A methionine sits on a short helix of the target, a (2Fe-2S)-binding protein from Micrococcales, with leucines and acidic residues for neighbors. This patch, part greasy and part negatively charged, is the site for a helical minibinder of 79 residues.

Target sequence: MSSVNINVTDESGETRPAEWNEDQTLLDTLLANGFPVLATCGGNASCATCHTYIDPEHIEASGERTEAEADLLLMLDDVATENSRLACQTEYSVEMDGATVTLKAGM

Starting binder: NLLARVKDSFLRRFARVAERIIDRIFDEQGSVRLAREFLDWILYDLRRKVRARGSPRLEREAVIVEEFIRRAFLRRALQ

Structure prediction before any mutation:
Amino acid sequence: MSSVNINVTDESGETRPAEWNEDQTLLDTLLANGFPVLATCGGNASCATCHTYIDPEHIEASGERTEAEADLLLMLDDVATENSRLACQTEYSVEMDGATVTLKAGM
Amino acid sequence: NLLARVKDSFLRRFARVAERIIDRIFDEQGSVRLAREFLDWILYDLRRKVRARGSPRLEREAVIVEEFIRRAFLRRALQ
Repeated sequence: MSSVNINVTDESGETRPAEWNEDQTLLDTLLANGFPVLATCGGNASCATCHTYIDPEHIEASGERTEAEADLLLMLDDVATENSRLACQTEYSVEMDGATVTLKAGM
Repeated sequence: NLLARVKDSFLRRFARVAERIIDRIFDEQGSVRLAREFLDWILYDLRRKVRARGSPRLEREAVIVEEFIRRAFLRRALQ
């Protein structure tokens, strides 16, 4: 099974590593590693409680936003940036190795 | 048609996207609670953004958009 290691910065500013396995979304990985991220809608892109920032070097590797995700991010225009992804909509890629993911709840 | 009274292109898009998200919450989650939480948040956010602009026209049109979004929610919540 393939995996990568990412660096997760929480809302307090603390950064620690997390192993992201190929069968996990980013949300799955964050929850499995005990990060304080909410998934109020159960990962169906119906809320923005799993909002994150992906570092600029890895935002392309994180893939394209889904239609539901893009709608929610449009509503979060004072939090969302070009580097924003909803963790529940962010799929694994080997190219994400070494990425920094910053937690910032949108709602 | 309430949106026919809204000239601002951003406000029209905002209204349509908000309606789409509300419909998606009902279609996929079936949760009045989640839809109401989104409604409260989006209306607060709209008011804040419009007030920051200081435009009386945008404020008048925003009231229309609020009514449109509330109707979108109620249409589904009362089913």

Every structure and binding effect here is computed rather than measured. In the starting model, the binder's first helix lies along target Ala68, Asp71, Leu72 and Met75. Its second helix also meets Met75 and reaches the target loop carrying Leu76, Asp77 and Asp78. Each trial makes substitutions in the running best binder and is compared with it.

Q: What happens with Q29T and R48Y? Binder Gln29 grazes target Cys41, Asn44 and Ser46, while binder Arg48 forms a salt bridge with target Asp78.

A: Predicted binding is weaker, and the starting design stays. The variant cannot be placed reliably on the target. Losing the charge pair is a plausible cause, though the two substitutions cannot be separated.

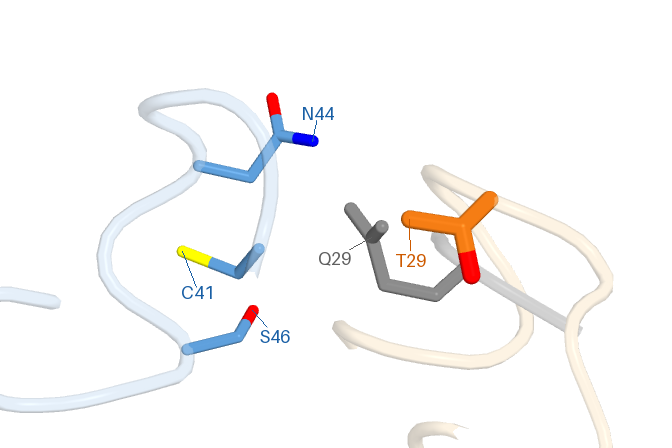
Q29T near target Cys41, Asn44 and Ser46, with the old side chain gray, the new one orange and target residues blue. The close-ups each come from a single predicted structure, whose polar contacts are dashed; some don't hold up in repeat predictions, and the text doesn't count them.

Q: How about F14Y and V17A on the first helix? Binder Phe14 rests against target Met75, and binder Val17 against target Asp71 and Met75.

A: The pair outperforms in silico and becomes the running best. Tyr14 keeps the methionine contact, Ala17 retains only the aspartate, and binder Gln29 gains a hydrogen bond to target Ser46. The smaller alanine may let the helix settle differently, but either substitution could be responsible.

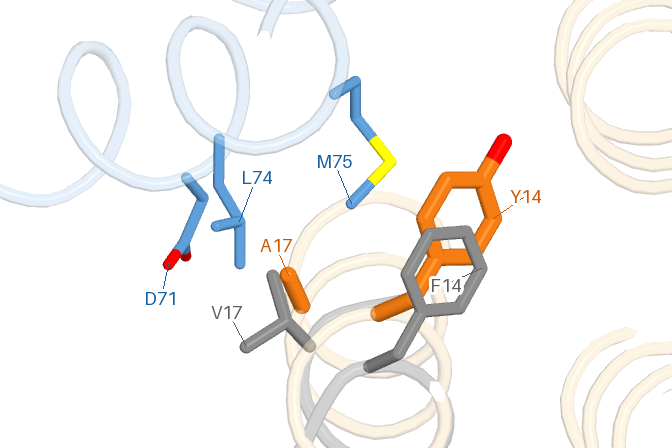
V17A and F14Y beside target Asp71, Leu74 and Met75.

Q: What do F10Y and I21E do? Binder Phe10 skims target Leu74 and Asp77, while binder Ile21 nestles against target Asp71, Leu72 and Met75.

A: The variant scores far below the running best, with no dependable bound arrangement. Glutamate would bring a negative charge next to an aspartate and two hydrophobic side chains, making it the likelier culprit.

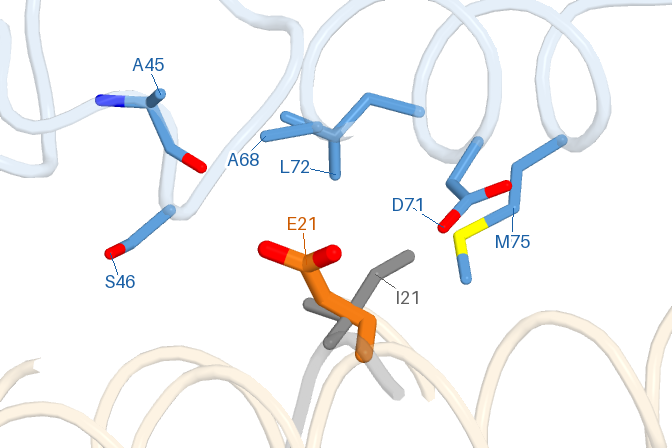
I21E among target Asp71, Leu72 and Met75.

Q: And I21R with Q29S? Binder Ile21 has the same neighbors, and binder Gln29 hydrogen-bonds to target Asn44 and Ser46.

A: This is expected to be a much weaker binder, and its placement is uncertain. Arginine complements the site's charge but may be too long and polar for this spot. Serine may also fall short of the loop that glutamine reaches.

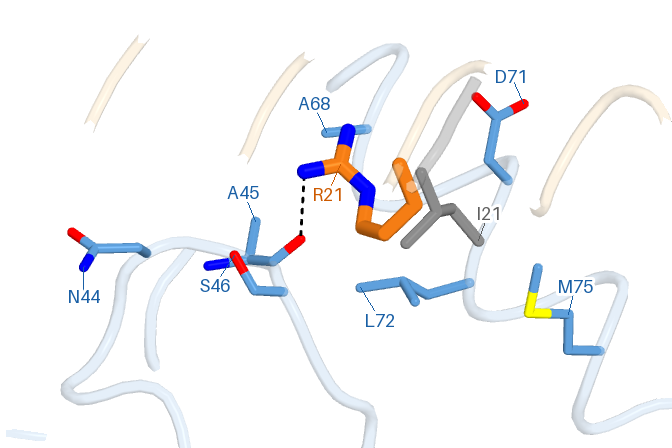
I21R with target Ser46, Asp71, Leu72 and Met75.

Q: What follows from R20K and R48K? Binder Arg20 lies against target Asp71 and pairs with its charge, while binder Arg48 pairs with target Asp78.

A: The design underperforms in silico. Lys20 forms salt bridges with target Glu67 and Asp71 but loses the packing, and Lys48 hardly reaches target Asp78. Charge alone seems insufficient: arginine's reach and broad, flat tip may matter at one or both positions.

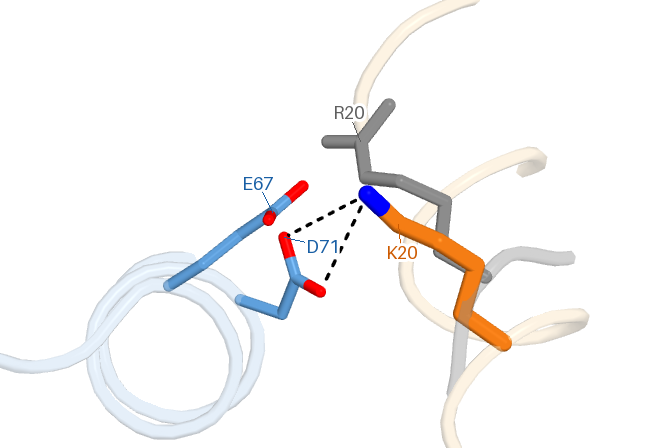
R20K alongside target Glu67 and Asp71.

Q: How do I21F and L34G fare? Binder Ile21 contacts target Asp71, Leu72 and Met75, and binder Leu34, on the second helix, brushes target Thr40.

A: Predicted binding is far weaker, and no reliable complex emerges. The rigid phenyl ring may crowd the interface, while glycine, with its flexible backbone, could loosen the second helix.

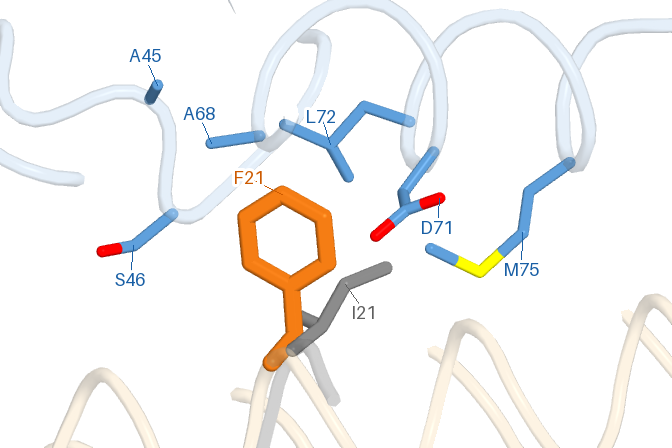
I21F near target Ala68, Asp71, Leu72 and Met75.

Q: What about W41F and K49H on the second helix? Binder Trp41 leans on target Met75 and Met107. Binder Lys49 hydrogen-bonds to the backbone of target Met75 and forms a salt bridge with target Asp77.

A: Together they are predicted to be strongly deleterious, leaving the binding geometry unresolved. Phenylalanine offers less surface than tryptophan, and histidine is shorter than lysine and mostly uncharged, so both could weaken the hold.

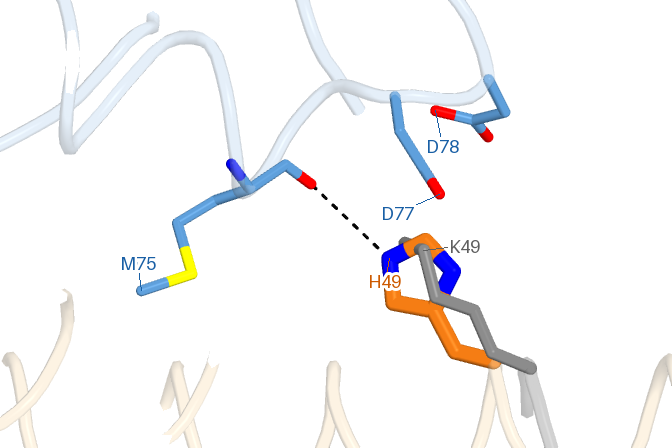
K49H beside target Met75, Asp77 and Asp78.

Q: Where do R48E and K49R lead? Binder Arg48 pairs with target Asp78, and binder Lys49 engages target Asp77 and the Met75 backbone.

A: The variant underperforms badly in silico and has no trustworthy pose of its own. Glutamate probably turns attraction to target Asp78 into repulsion, which would mask any effect of the milder lysine-to-arginine swap.

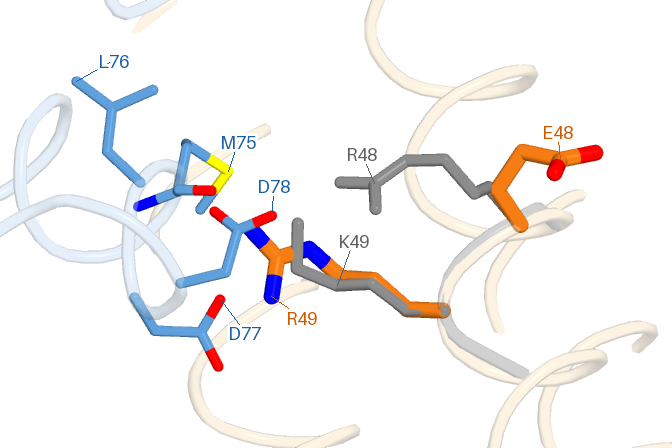
K49R and R48E laid onto the earlier design's pose, near target Met75, Asp77 and Asp78.

Q: What is the effect of F10K and A17L? Binder Phe10 lightly touches target Leu74 and Asp77, and binder Ala17 sits against target Asp71.

A: Predicted binding is stronger, and both substitutions carry forward. Leu17 spans target Asp71, Leu74 and Met75, while Lys10 has no lasting partner. Binder Leu34 picks up target Cys41, and binder Gln29 loses its hydrogen bond to target Ser46. Added hydrophobic contact could explain the gain, as could extra positive charge near an acidic surface.

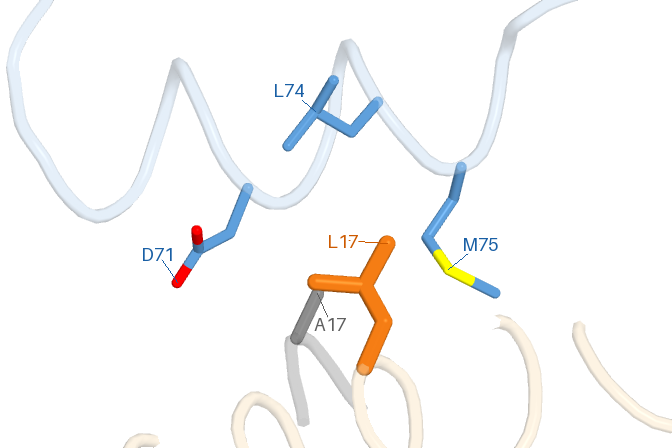
A17L with target Asp71, Leu74 and Met75.

Q: How does the design respond to L17F, E37D and R48S? Binder Leu17 covers target Asp71, Leu74 and Met75, binder Glu37 grazes target Thr40, and binder Arg48 pairs with target Asp78.

A: It scores far below the running best, and its contacts cannot be read with confidence. Serine cannot replace the salt bridge, and phenylalanine may be too bulky so close to the target helix.

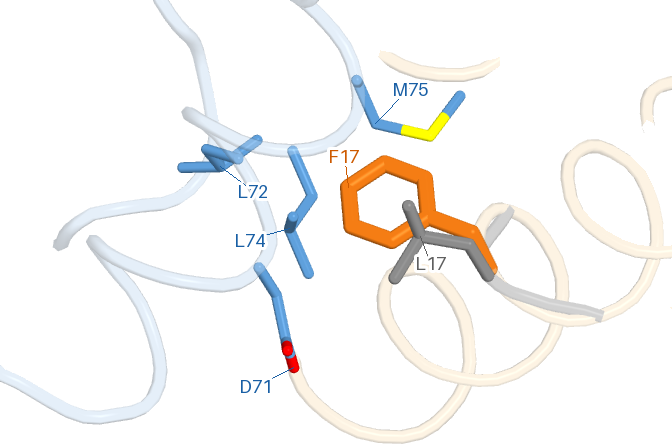
L17F overlaid on the earlier design's pose, with target Asp71, Leu72, Leu74 and Met75.

Q: What comes of L17A, I21T and I42A? Binder Leu17, Ile21 and Ile42 all touch target Met75. Leu17 also meets target Asp71 and Leu74, and Ile21 meets target Asp71 and Leu72.

A: This is expected to be a stronger binder, and it becomes the running best. Ala17 contacts target Asp71 and Met75, while Thr21 and Ala42 make only glancing contact. Binder Arg13, Ala18 and Arg20 gain packing against target Leu74, Met75 and Asp71, respectively, and binder Leu34 leaves target Cys41. Shrinking these side chains together may let the first helix sit closer, so the preferred size at binder position 17 may depend on its neighbors.

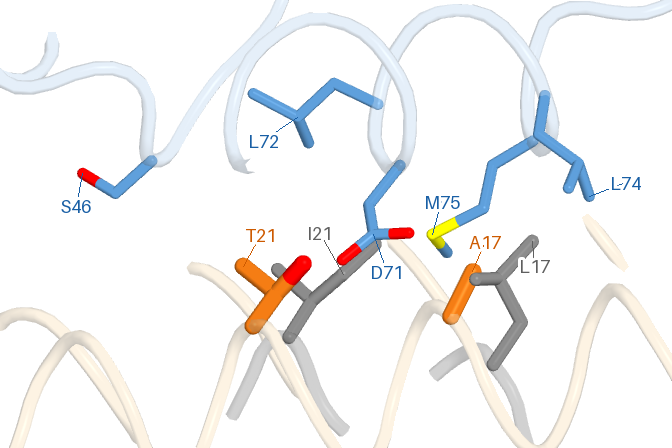
L17A and I21T beside target Asp71, Leu72, Leu74 and Met75.

Q: What do A18R, F38Q and R48G bring? Binder Ala18 touches target Met75, binder Phe38 presses on target Leu72 and Met75, and binder Arg48 pairs with target Asp78.

A: Predicted binding is much weaker, with no convincing placement. Arginine and glutamine probably disrupt the hydrophobic surroundings of the methionine, and glycine removes a charged partner for the acidic loop.

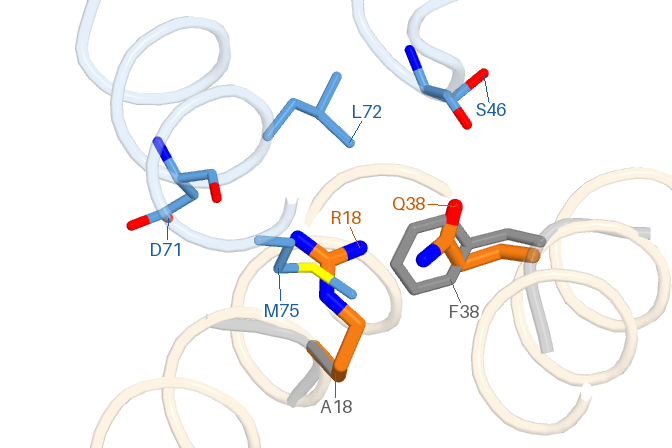
F38Q and A18R laid onto the earlier design's pose, near target Asp71, Leu72 and Met75.

Q: How about R13W, I25H and K49M? Binder Arg13 rests on target Leu74, binder Ile25 has no consistent partner, and binder Lys49 engages target Asp77, Asp78 and the Met75 backbone.

A: The combination is predicted to be deleterious. Trp13 only skims the leucine, and Met49 loses the lysine's contacts. His25 hydrogen-bonds to target Ser46 and the Ala45 backbone, binder Leu34 engages target Asn44 and Ser46, and binder Lys10 pairs with target Asp77. Binder Asp45 also no longer sits close to the like charge of target Asp78. These gains apparently fail to cover the losses.

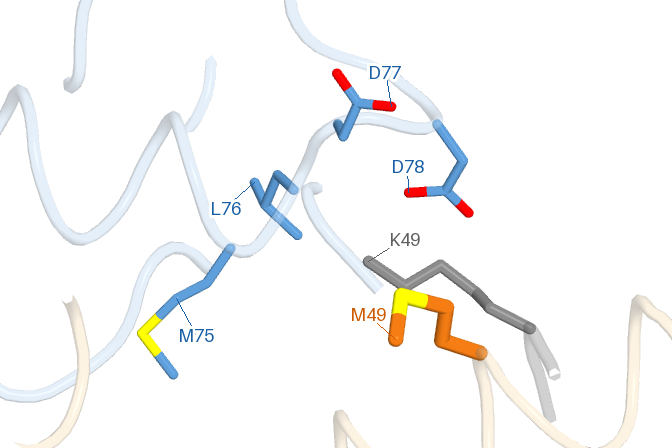
K49M with target Met75, Leu76, Asp77 and Asp78.

Q: What happens with A18F, R20Y and W41N? Binder Ala18 meets target Met75, binder Arg20 forms a salt bridge with target Asp71, and binder Trp41 covers target Met75 and Leu76.

A: The variant scores far below the running best, and how it would bind is unclear. Crowding at position 18, a lost charge pair and the missing tryptophan ring could each contribute.

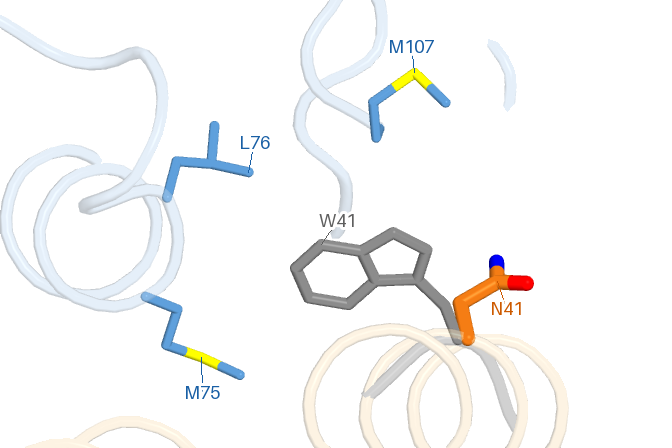
W41N overlaid on the earlier design's pose, with target Met75, Leu76 and Met107.

Q: How do Y14Q and R20E compare? Binder Tyr14 lies against target Met75, and binder Arg20 pairs with target Asp71.

A: This is expected to be a far weaker binder, and no pose is reliable. Glutamate likely repels the aspartate, while glutamine gives up an aromatic ring, generally a good partner for methionine's sulfur.

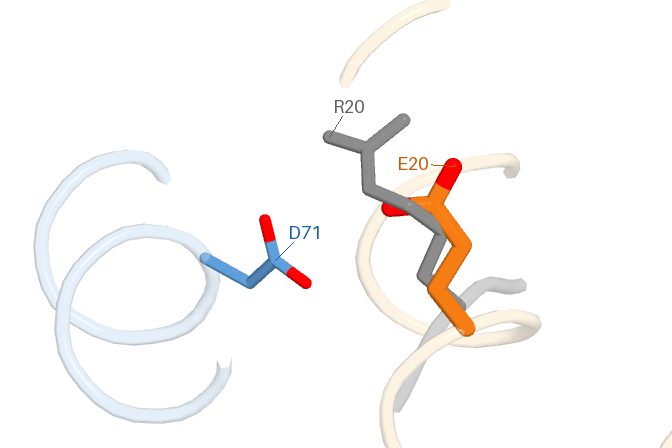
R20E next to target Asp71.

Q: What do I25Q and K49G do? Binder Ile25 lacks a stable contact, whereas binder Lys49 meets target Asp77, Asp78 and the Met75 backbone.

A: The pair underperforms in silico. Gln25 touches target Ser46 and hydrogen-bonds to its backbone, and binder Lys10 pairs with target Asp77, but Gly49 holds nothing steadily. As with K49M, new contacts elsewhere seem unable to replace this lysine.

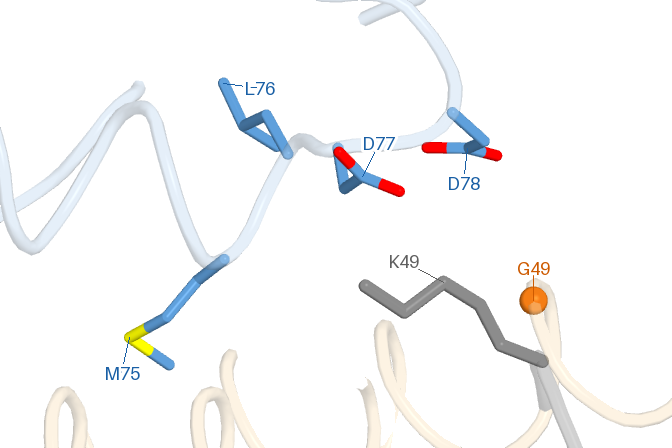
K49G near target Met75, Leu76, Asp77 and Asp78.

The best design overall comes from the L17A, I21T and I42A trial. It differs from the start by F10K, F14Y, V17A, I21T and I42A. Its predicted binding is far stronger than the start's, and its interface is modelled with confidence.

Final binder: NLLARVKDSKLRRYARAAERTIDRIFDEQGSVRLAREFLDWALYDLRRKVRARGSPRLEREAVIVEEFIRRAFLRRALQ

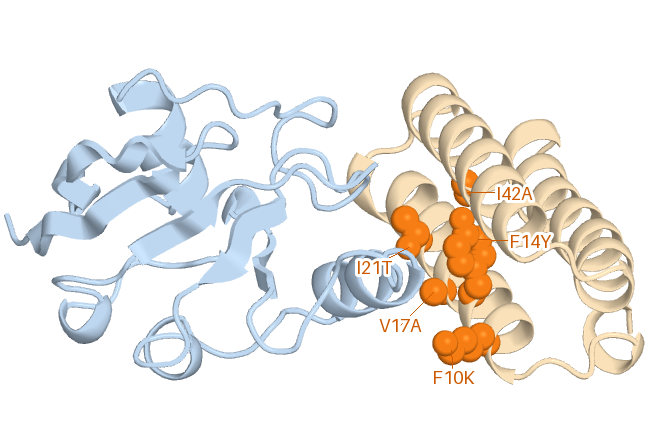
The whole final complex, with the target pale blue, the binder pale orange and side chains that differ from the start as orange spheres.

The predictions favor a hydrophobic cradle for target Met75, built from aromatic side chains at binder positions 14, 38 and 41 and small ones at 17 and 18. Leucine can also serve at 17, but the best design combines alanine there with compact Thr21 and Ala42, while binder Arg13 rests on target Leu74. Around this cradle, they favor long, positive side chains: binder Arg20 and Arg24 for target Asp71, binder Arg48 for target Asp78, and binder Lys49 for target Asp77 and the Met75 backbone.

Because substitutions always come in groups here, rules for single positions remain inferences. On that footing, the predictions argue against charged or aromatic residues at binder position 21, bulk at 18, and small polar replacements for the aromatic rings. They also argue against giving up Arg48 or Lys49, and against putting acids where the binder's arginines meet the target's aspartates.